# Side-chain swaps in a nanobody against Helicobacter DNA-deoxyinosine glycosylase

Target, DNA-deoxyinosine glycosylase from Helicobacter: MLLHPFAPSTIDRDSKVLILGSFPSVASREMGFYYAHPQNRFWKVLGALFDDEAIYLKSTKPSEEQYRQHITAQKAFLQSHSIVLWDIVQACEIQGSSDSSLKNIAFNDIFALLHISKICAIFLNGTKATTLFQQYCKNLAFPLKIQACLHYKILTPTQSLALKFTREIRIFSLPSTSPANAKYSLDSLIDSWCILLDFCG

Starting nanobody, numbered sequentially along the chain: QVKLQESGGGLVQPGGSLRLSCASSVPVSSLSFVGWYRQAPGKQRELVAGIFSSGGTIYADSVKGRFTISRDDAKNTVFLQMNSLTTEDTAVYYCNALILYTPLFEDYWGQGTQVTVSS

Computed backbone of the complex, before any changes:
């Protein structure tokens, strides 16, 4: 059984946006921060959206020093834009980095994070994260339905009974930034992920 | 109803250490989240550190590397170890616990314990 090795990125009272994946890759677990695989496009997409070249790797064979430097910039970037990173899975059985091999899943306490924060938007990175988040919400008597739009999907409650947050929380499903998502080029990922800019301050 | 009892506050010199305790009337493993908040005079209450039922922890940037939250299920207690204290850490520290009554949360708060960092 593997445990999720990271806390959520730092939360303060101004945090507005939560981005959720399923479970960190082998590379991310080894480097100690989110989306560390050199071929994962997450940081390149965010770098393009926010015009920030310090947060993504320009080399396919980065040194350990280059990783550390980029992680420092990534942490500063997340705080400056009110973005929190976490994943849905707390503990699981997995073979390699395959999301399809996830078994015996325990979830992180996502609703507790929402309750203690001012997060008002959730962005689900990929289909597996979306399916897992729907299951998490269904397990808590909060089932969600999906509406597909041109560039993203919107998740909304299927019942009028909603969590008693003091604020509206918007939920989006975005195409995976993983290199395994061959359907999307970097440019089409940027087109889909630009909705993030409507919620980041 | 969850009752929380804080202890361990007091007066300490800069660079010193304190350990706060939050004893719970129910198993701490059944709480969705236990957090330490602080409120300095004239400031809003802020989250300092927290621990989820899953064991995951979060910290405010101002305390990372100096403070450690931990949970002792056998003692039904959550601890905040505070090292390298500065005058900026002077505040009333409150324990908060969340319990989930699907789909609603209930918040429970302790009475607070004063921490004063002064030479």
């Amino acid at each position: 059984m593997l445990l999720h090795p990271f806390a959520p990125s730092t939360i303060d009272r101004d945090s507005k946006v939560l981005i959720l994946g399923s479970f960190p890759s082998v590379a991310s677990r080894e480097m100690g921060f989110y989306y560390a695989h050199p071929q994962n496009r997450f940081w390149k997409v965010l770098g393009a959206l926010f015009d920030d070249e310090a947060i993504y790797l320009k080399s396919t064979k980065p040194s350990e020093e280059q990783y550390r430097q980029h992680i420092t910039a990534q942490k500063a970037f997340l705080q400056s834009h009110s973005i929190v990173l976490w994943d849905i899975v707390q503990a699981c059985e997995i073979q390699g980095s395959s999301d399809s091999s996830l078994k015996n899943i325990a979830f992180n306490d996502i609703f507790a994070l929402l309750h203690i924060s001012k997060i008002c938007a959730i962005f689900l990175n990929g289909t597996k994260a979306t399916t897992l988040f729907q299951q998490y919400c269904k397990n808590l008597a909060f089932p969600l339905k999906i509406q597909a739009c041109l560039h993203y999907k919107i998740l909304t409650p299927t019942q009028s009974l909603a969590l008693k947050f003091t604020r509206e929380i918007r939920i989006f499903s975005l195409p995976s930034t993983s290199p395994a998502n061959a359907k999307y080029s970097l440019d089409s990922l940027i087109d889909s992920w630009c909705i993030l800019l409507d919620f980041c301050g | 109803q969850v009752k929380l009892q804080e202890s361990g506050g007091g007066l300490v010199q800069p660079g010193g250490s304190l350990r706060l305790s939050c004893a719970s009337s129910v198993p701490v493993s059944s709480l969705s989240f236990v957090g330490w908040y602080r409120q300095a005079p004239g400031k809003q209450r802020e989250l300092v550190a927290g621990i989820f039922s899953s064991g995951g922890t979060i910290y405010a940037d101002s305390v990372k590397g100096r403070f450690t939250i931990s949970r002792d299920d056998a003692k039904n207690t959550v601890f905040l170890q505070m090292n390298s204290l500065t005058t900026e850490d002077t505040a009333v520290y409150y324990c908060n616990a969340l319990i989930l009554y699907t789909p609603l949360f209930e918040d429970y708060w302790g009475q607070g314990t004063q921490v004063t960092v002064s030479s």

All structures and binding outcomes described here were predicted by computation, and none was measured experimentally.

## 1. Positions 52 and 53

The first variant changed the nanobody's CDR2, swapping phenylalanine 52 to serine and serine 53 to glycine. Phe52 had rested against the target's Trp86, Asp109, Ala112 and Leu113, while Ser53 hydrogen-bonded to Asp109.

The modelled interaction became far weaker, and no reliable binding arrangement emerged. Losing the buried ring, the serine hydroxyl or both could have been responsible.

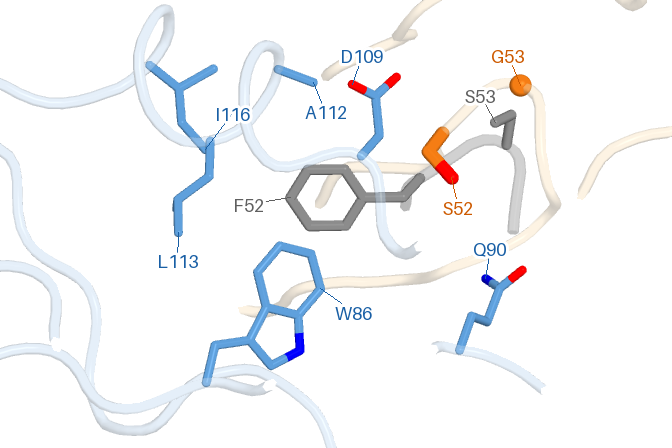
Phenylalanine 52 to serine and serine 53 to glycine near Trp86, Asp109 and Leu113, with old side chains gray, new ones orange and target residues blue. Throughout, dashed lines are the polar contacts of just the one model drawn; some don't hold up in repeat predictions, and the text doesn't count them.

## 2. Positions 52 and 104

Phenylalanine 52 to glycine was paired with leucine 104 to glycine in CDR3. The ring had covered the target's Trp86 patch, and the leucine had touched its Lys164.

Predicted binding again fell sharply, leaving the nanobody's placement uncertain. Glycine removes packing surface and loosens the backbone, either of which might have mattered.

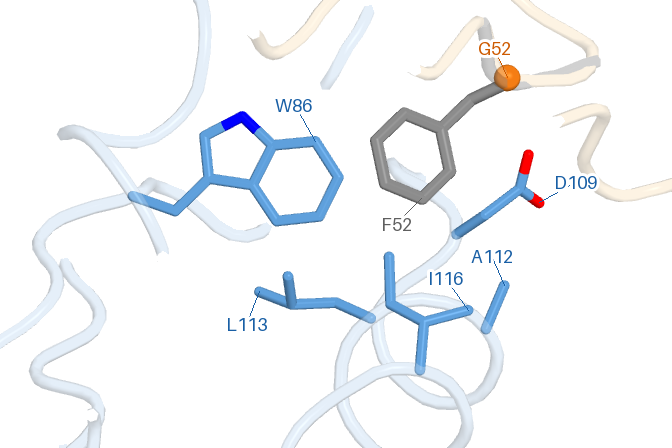
Phenylalanine 52 to glycine, overlaid on the earlier pose, beside target Trp86, Ala112 and Leu113.

## 3. Positions 52 and 105

This variant swapped phenylalanine 52 to isoleucine and phenylalanine 105 to tryptophan. Phe52 had lain by the target's Trp86, and Phe105, in CDR3, against its Phe111, Ala112 and His115.

A much weaker modelled interaction resulted, with no dependable pose. Both swaps preserved hydrophobicity, which suggested that shape or size mattered at one site or both.

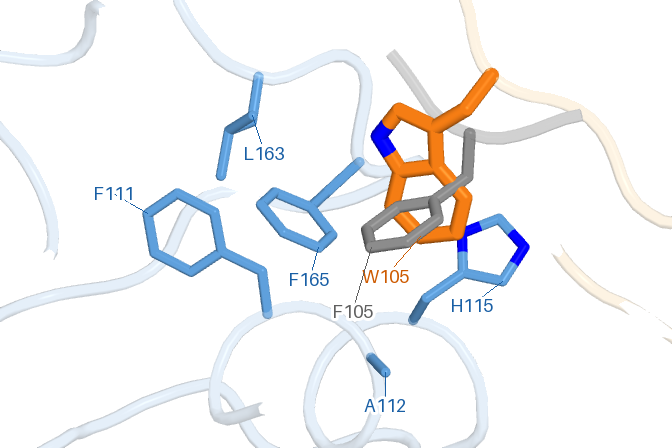
Phenylalanine 105 to tryptophan, overlaid on the earlier pose, near target Phe111, Ala112 and His115.

## 4. Positions 33 and 103

Phenylalanine 33 to isoleucine in CDR1 accompanied proline 103 to methionine in CDR3. Phe33 had leaned on the target's Ile116, whereas Pro103 had no persistent partner.

The modelled interaction weakened greatly, and the complex could not be placed with confidence. Isoleucine may have fitted Ile116 poorly, or removing proline may have loosened the loop.

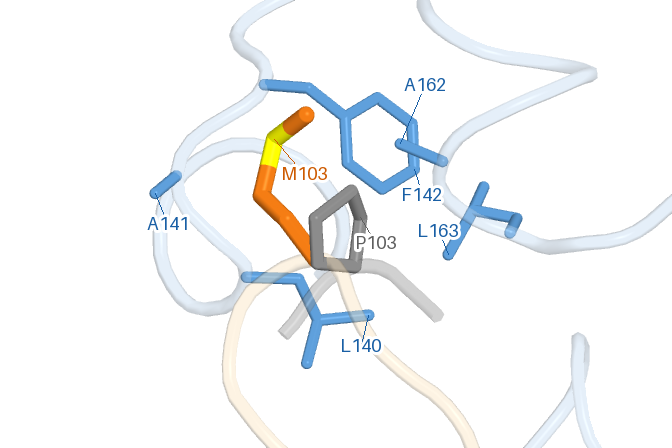
Proline 103 to methionine near target Leu140, Ala141 and Phe142.

## 5. Positions 54 and 105

The swaps were serine 54 to glutamate in CDR2 and phenylalanine 105 to serine. Ser54 had touched the target's Gln90, and Phe105 its Phe111, Ala112 and His115.

The modelled interaction was weaker. Ser105 hydrogen-bonded to the target's Ala162 and Lys164, and the nanobody's Leu100 settled against Phe111 and Ala112. These gains apparently could not offset the missing ring, the repulsion between Glu54 and the target's nearby Asp109, or both.

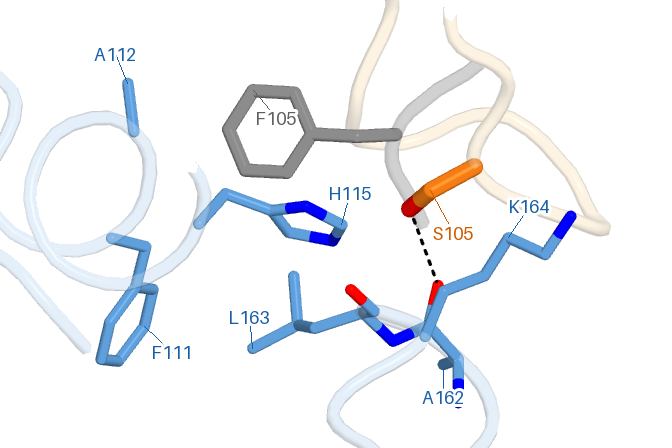
Phenylalanine 105 to serine among target Phe111, His115, Ala162 and Lys164.

## 6. Positions 98 and 107

Within CDR3, leucine 98 to asparagine was combined with aspartate 107 to valine. Leu98 had contacted the target's Ala112 and His115, and Asp107 had hydrogen-bonded to His115.

Computed binding dropped steeply, without a credible pose. Exchanging nonpolar for polar at one site, and the reverse at the other, may have spoiled the fit around His115.

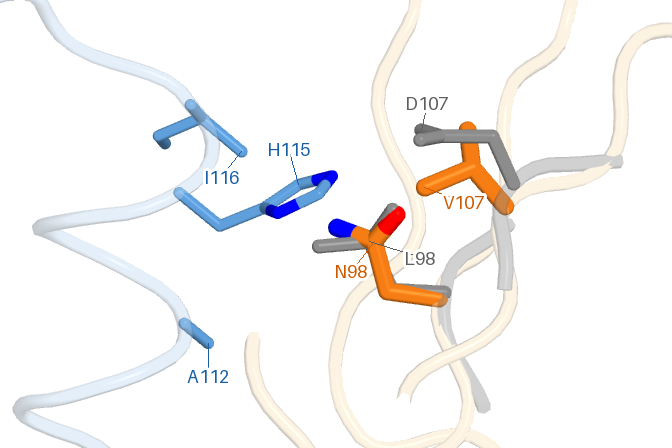
Leucine 98 to asparagine and aspartate 107 to valine, overlaid on the earlier pose, near target Ala112, His115 and Ile116.

## 7. Positions 54 and 105

Serine 54 to glycine came with phenylalanine 105 to leucine. The serine had adjoined the target's Gln90, and the ring its Phe111, Ala112 and His115.

The modelled interaction grew stronger, making this the best design so far, and both swaps were carried forward. Leu105 nestled against the target's His115 and Leu163, while Gly54 only grazed Gln90. The nanobody's Ser32 gained contact with Asp109, and its Asp107 lost its hold on His115. Leucine may have fitted better, or glycine may have relaxed CDR2; their contributions were not separated.

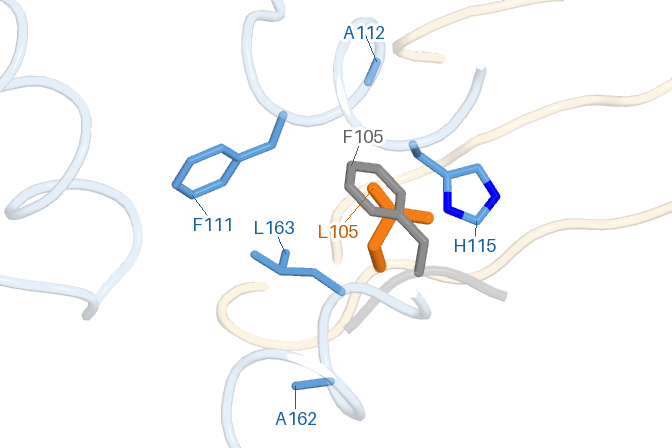
Phenylalanine 105 to leucine near target Phe111, His115 and Leu163.

## 8. Position 102

The next swap was threonine 102 to arginine, at a CDR3 position touching the target's Leu140.

Predicted binding was essentially unchanged, and threonine stayed. Arg102 contacted Leu140 and Asn139 and hydrogen-bonded to the latter's backbone. That bond perhaps only repaid the cost of ordering a long side chain and displacing water.

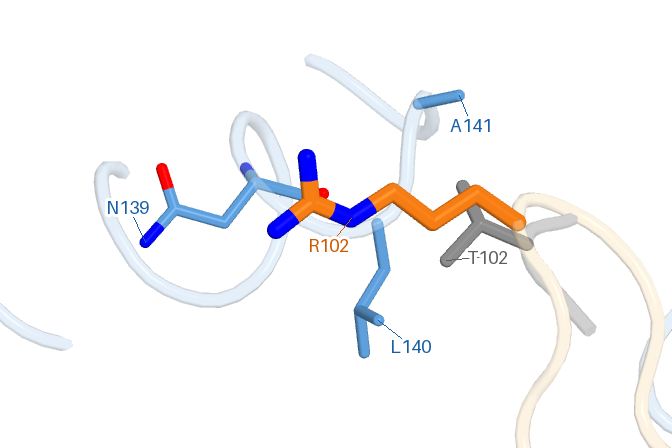
Threonine 102 to arginine beside target Asn139, Leu140 and Ala141.

## 9. Position 105

Swapping leucine 105 to alanine shortened the side chain lying against the target's His115 and Leu163.

This weakened the modelled interaction, so leucine was retained. Ala105 merely brushed the target's Lys164, and the nanobody's Ser32 lost contact with Asp109. A methyl group was probably too small to span the surface that leucine had covered.

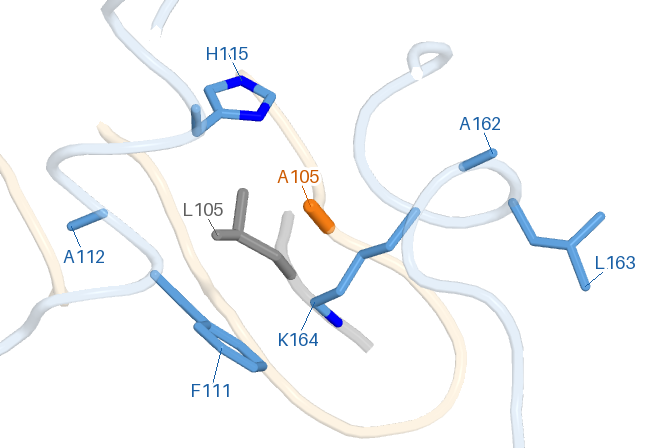
Leucine 105 to alanine near target His115, Leu163 and Lys164.

## 10. Position 104

Leucine 104 to phenylalanine enlarged a residue that scarcely reached the target's Ala162.

The modelled interaction held level, and the swap was not kept. Phe104 made fuller contact with Ala162, but so small a partner probably offered the ring little burial.

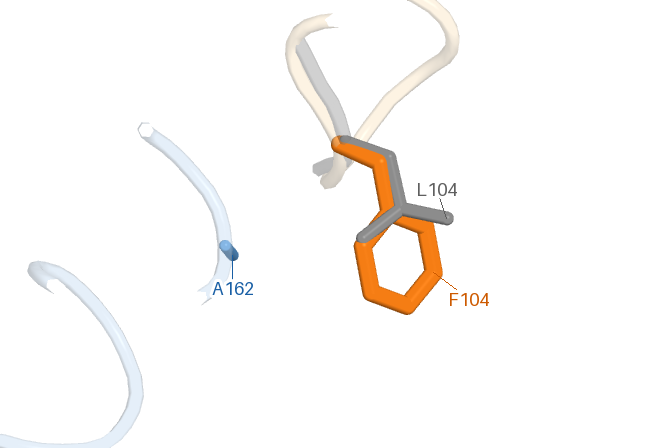
Leucine 104 to phenylalanine beside target Ala162.

## 11. Position 52

Phenylalanine 52 to histidine was tested alone. In the best design so far, Phe52 sat against the target's Pro8, Trp86, Ala112 and Leu113.

The modelled interaction became much weaker, and no trustworthy pose remained. Histidine is aromatic but smaller and more polar, so the patch seemed to need a full-sized nonpolar ring. That reading also fitted the earlier serine, glycine and isoleucine variants.

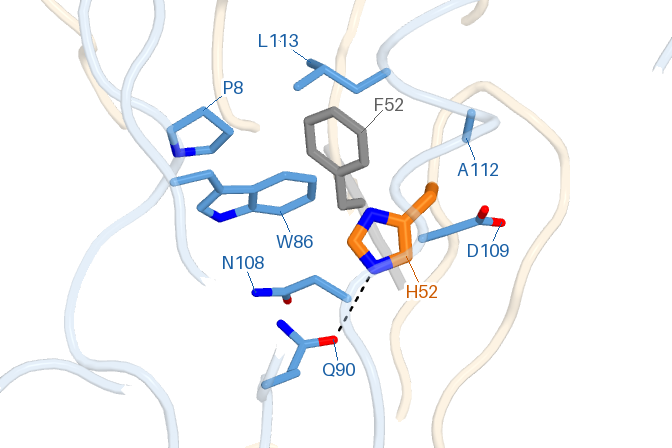
Phenylalanine 52 to histidine among target Pro8, Trp86, Ala112 and Leu113.

## 12. Position 100

In CDR3, leucine 100 to valine trimmed a side chain resting on the target's Leu140.

Computed binding stayed about the same, and Leu100 remained. Val100 touched both Leu140 and Ala112, suggesting that either aliphatic residue could serve there.

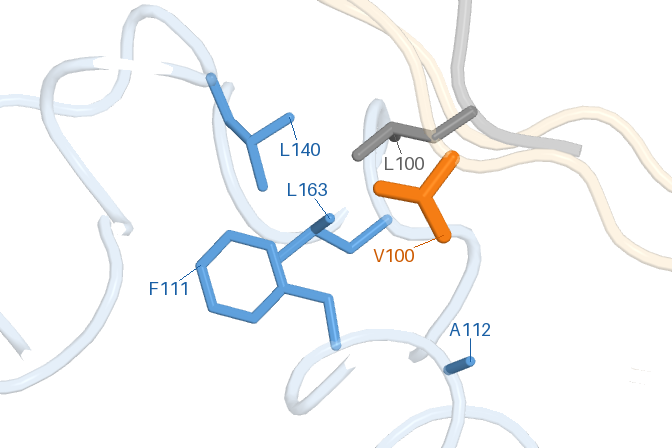
Leucine 100 to valine near target Ala112 and Leu140.

## 13. Position 104

Leucine 104 to lysine introduced a positive charge where the leucine had only skimmed the target's Ala162.

No appreciable change in the modelled interaction followed, so leucine stayed. Lys104 glanced off the target's Leu163, and the nanobody's Asp107 regained its hydrogen bond to His115. Tolerance of both lysine and phenylalanine implied a largely exposed position.

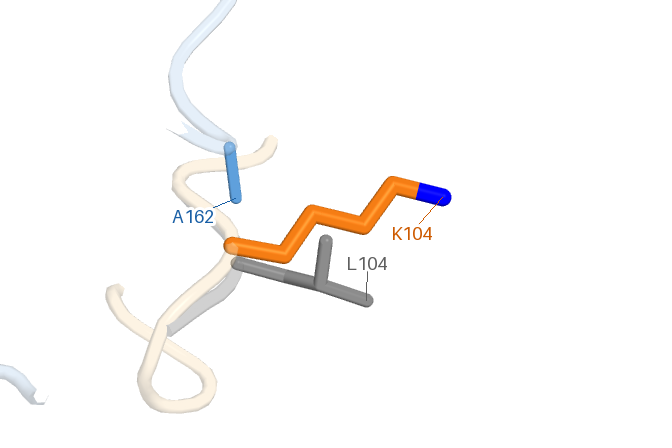
Leucine 104 to lysine beside target Ala162.

## 14. Positions 33 and 107

This variant joined phenylalanine 33 to tyrosine with aspartate 107 to glycine. Phe33 had lain against the target's Ile116, while Asp107 made only marginal contact with His115.

The modelled interaction was far weaker, with no convincing arrangement of the partners. The added hydroxyl may have suited the nonpolar contact poorly, or glycine may have destabilized CDR3.

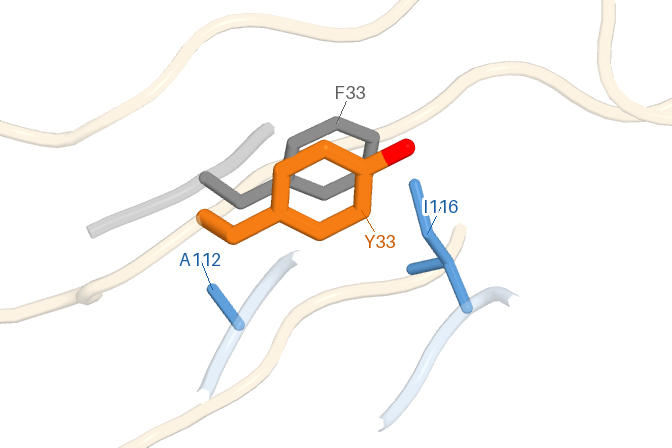
Phenylalanine 33 to tyrosine near target Ala112 and Ile116.

## 15. Positions 32 and 98

Serine 32 to phenylalanine in CDR1 was made alongside leucine 98 to alanine. Ser32 had touched the target's Asp109, and Leu98 its Ala112 and His115.

Predicted binding declined severely, and the pose became unreliable. A bulky ring may have crowded Asp109, while alanine may have left a gap over the target's helix; either could have sufficed.

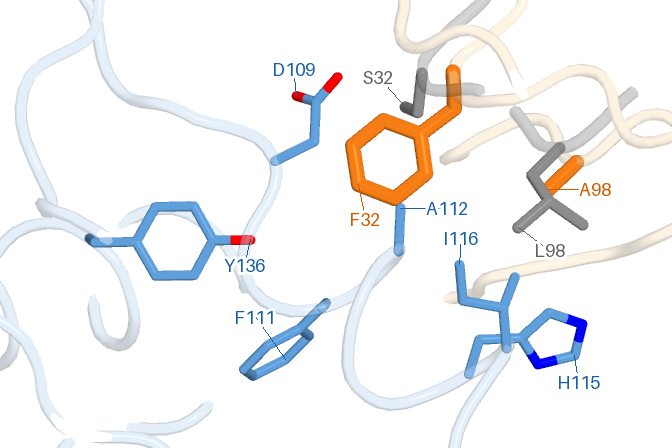
Serine 32 to phenylalanine and leucine 98 to alanine near target Asp109, Ala112 and His115.

## 16. Position 32

Serine 32 to asparagine altered the small polar residue that touched the target's Asp109 without hydrogen-bonding to it.

The modelled interaction strengthened, and the swap was kept. Asn32 preserved the contact and added a hydrogen bond to Asp109, which the nanobody's Phe52 now also touched. The longer amide probably brought a donor within reach of the carboxylate.

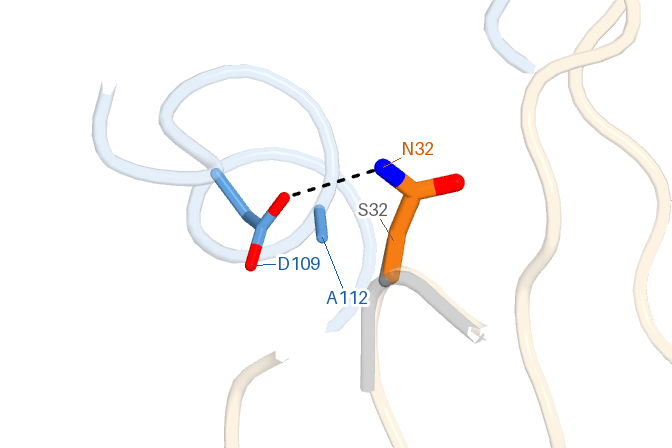
Serine 32 to asparagine beside target Asp109 and Ala112.

## What the predictions favored

The best design overall combined serine 32 to asparagine, serine 54 to glycine and phenylalanine 105 to leucine. Its modelled interaction was far stronger than that of the starting nanobody, and its interface was confidently predicted.

Final sequence: QVKLQESGGGLVQPGGSLRLSCASSVPVSSLNFVGWYRQAPGKQRELVAGIFSGGGTIYADSVKGRFTISRDDAKNTVFLQMNSLTTEDTAVYYCNALILYTPLLEDYWGQGTQVTVSS

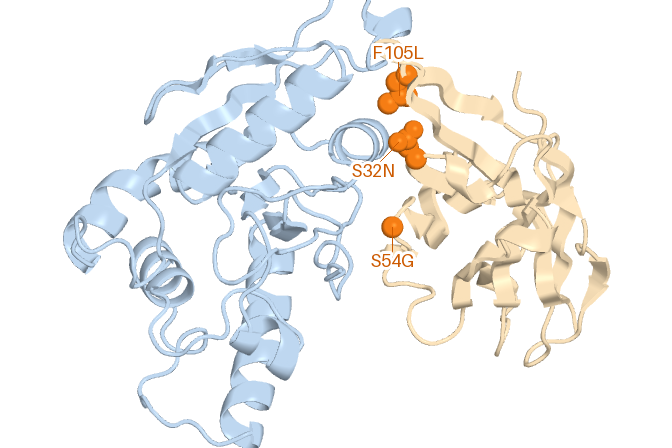
The final complex, with the target pale blue, the nanobody pale orange and side chains differing from the start shown as orange spheres.

The predictions favored phenylalanine at nanobody position 52, over the target's Trp86 patch, and leucine at 105, against His115 and Leu163. The target's Asp109 was well served by neutral hydrogen-bond donors, Asn32 and Ser53, with glycine nearby at 54. The nanobody's Phe33 and Leu98 covered the helix bearing Ala112, His115 and Ile116, while its Asp107 joined Glu106 in salt bridges to the target's Lys164. Positions 33, 98 and 107 seemed worth preserving, although each was changed only in paired swaps.

Nanobody positions 100, 102 and 104 tolerated the single swaps tried without predicted gain. The predictions argued against histidine at 52 or alanine at 105 and, less directly, against other non-phenylalanine residues tried at 52 and negative charge or bulk beside the target's Asp109.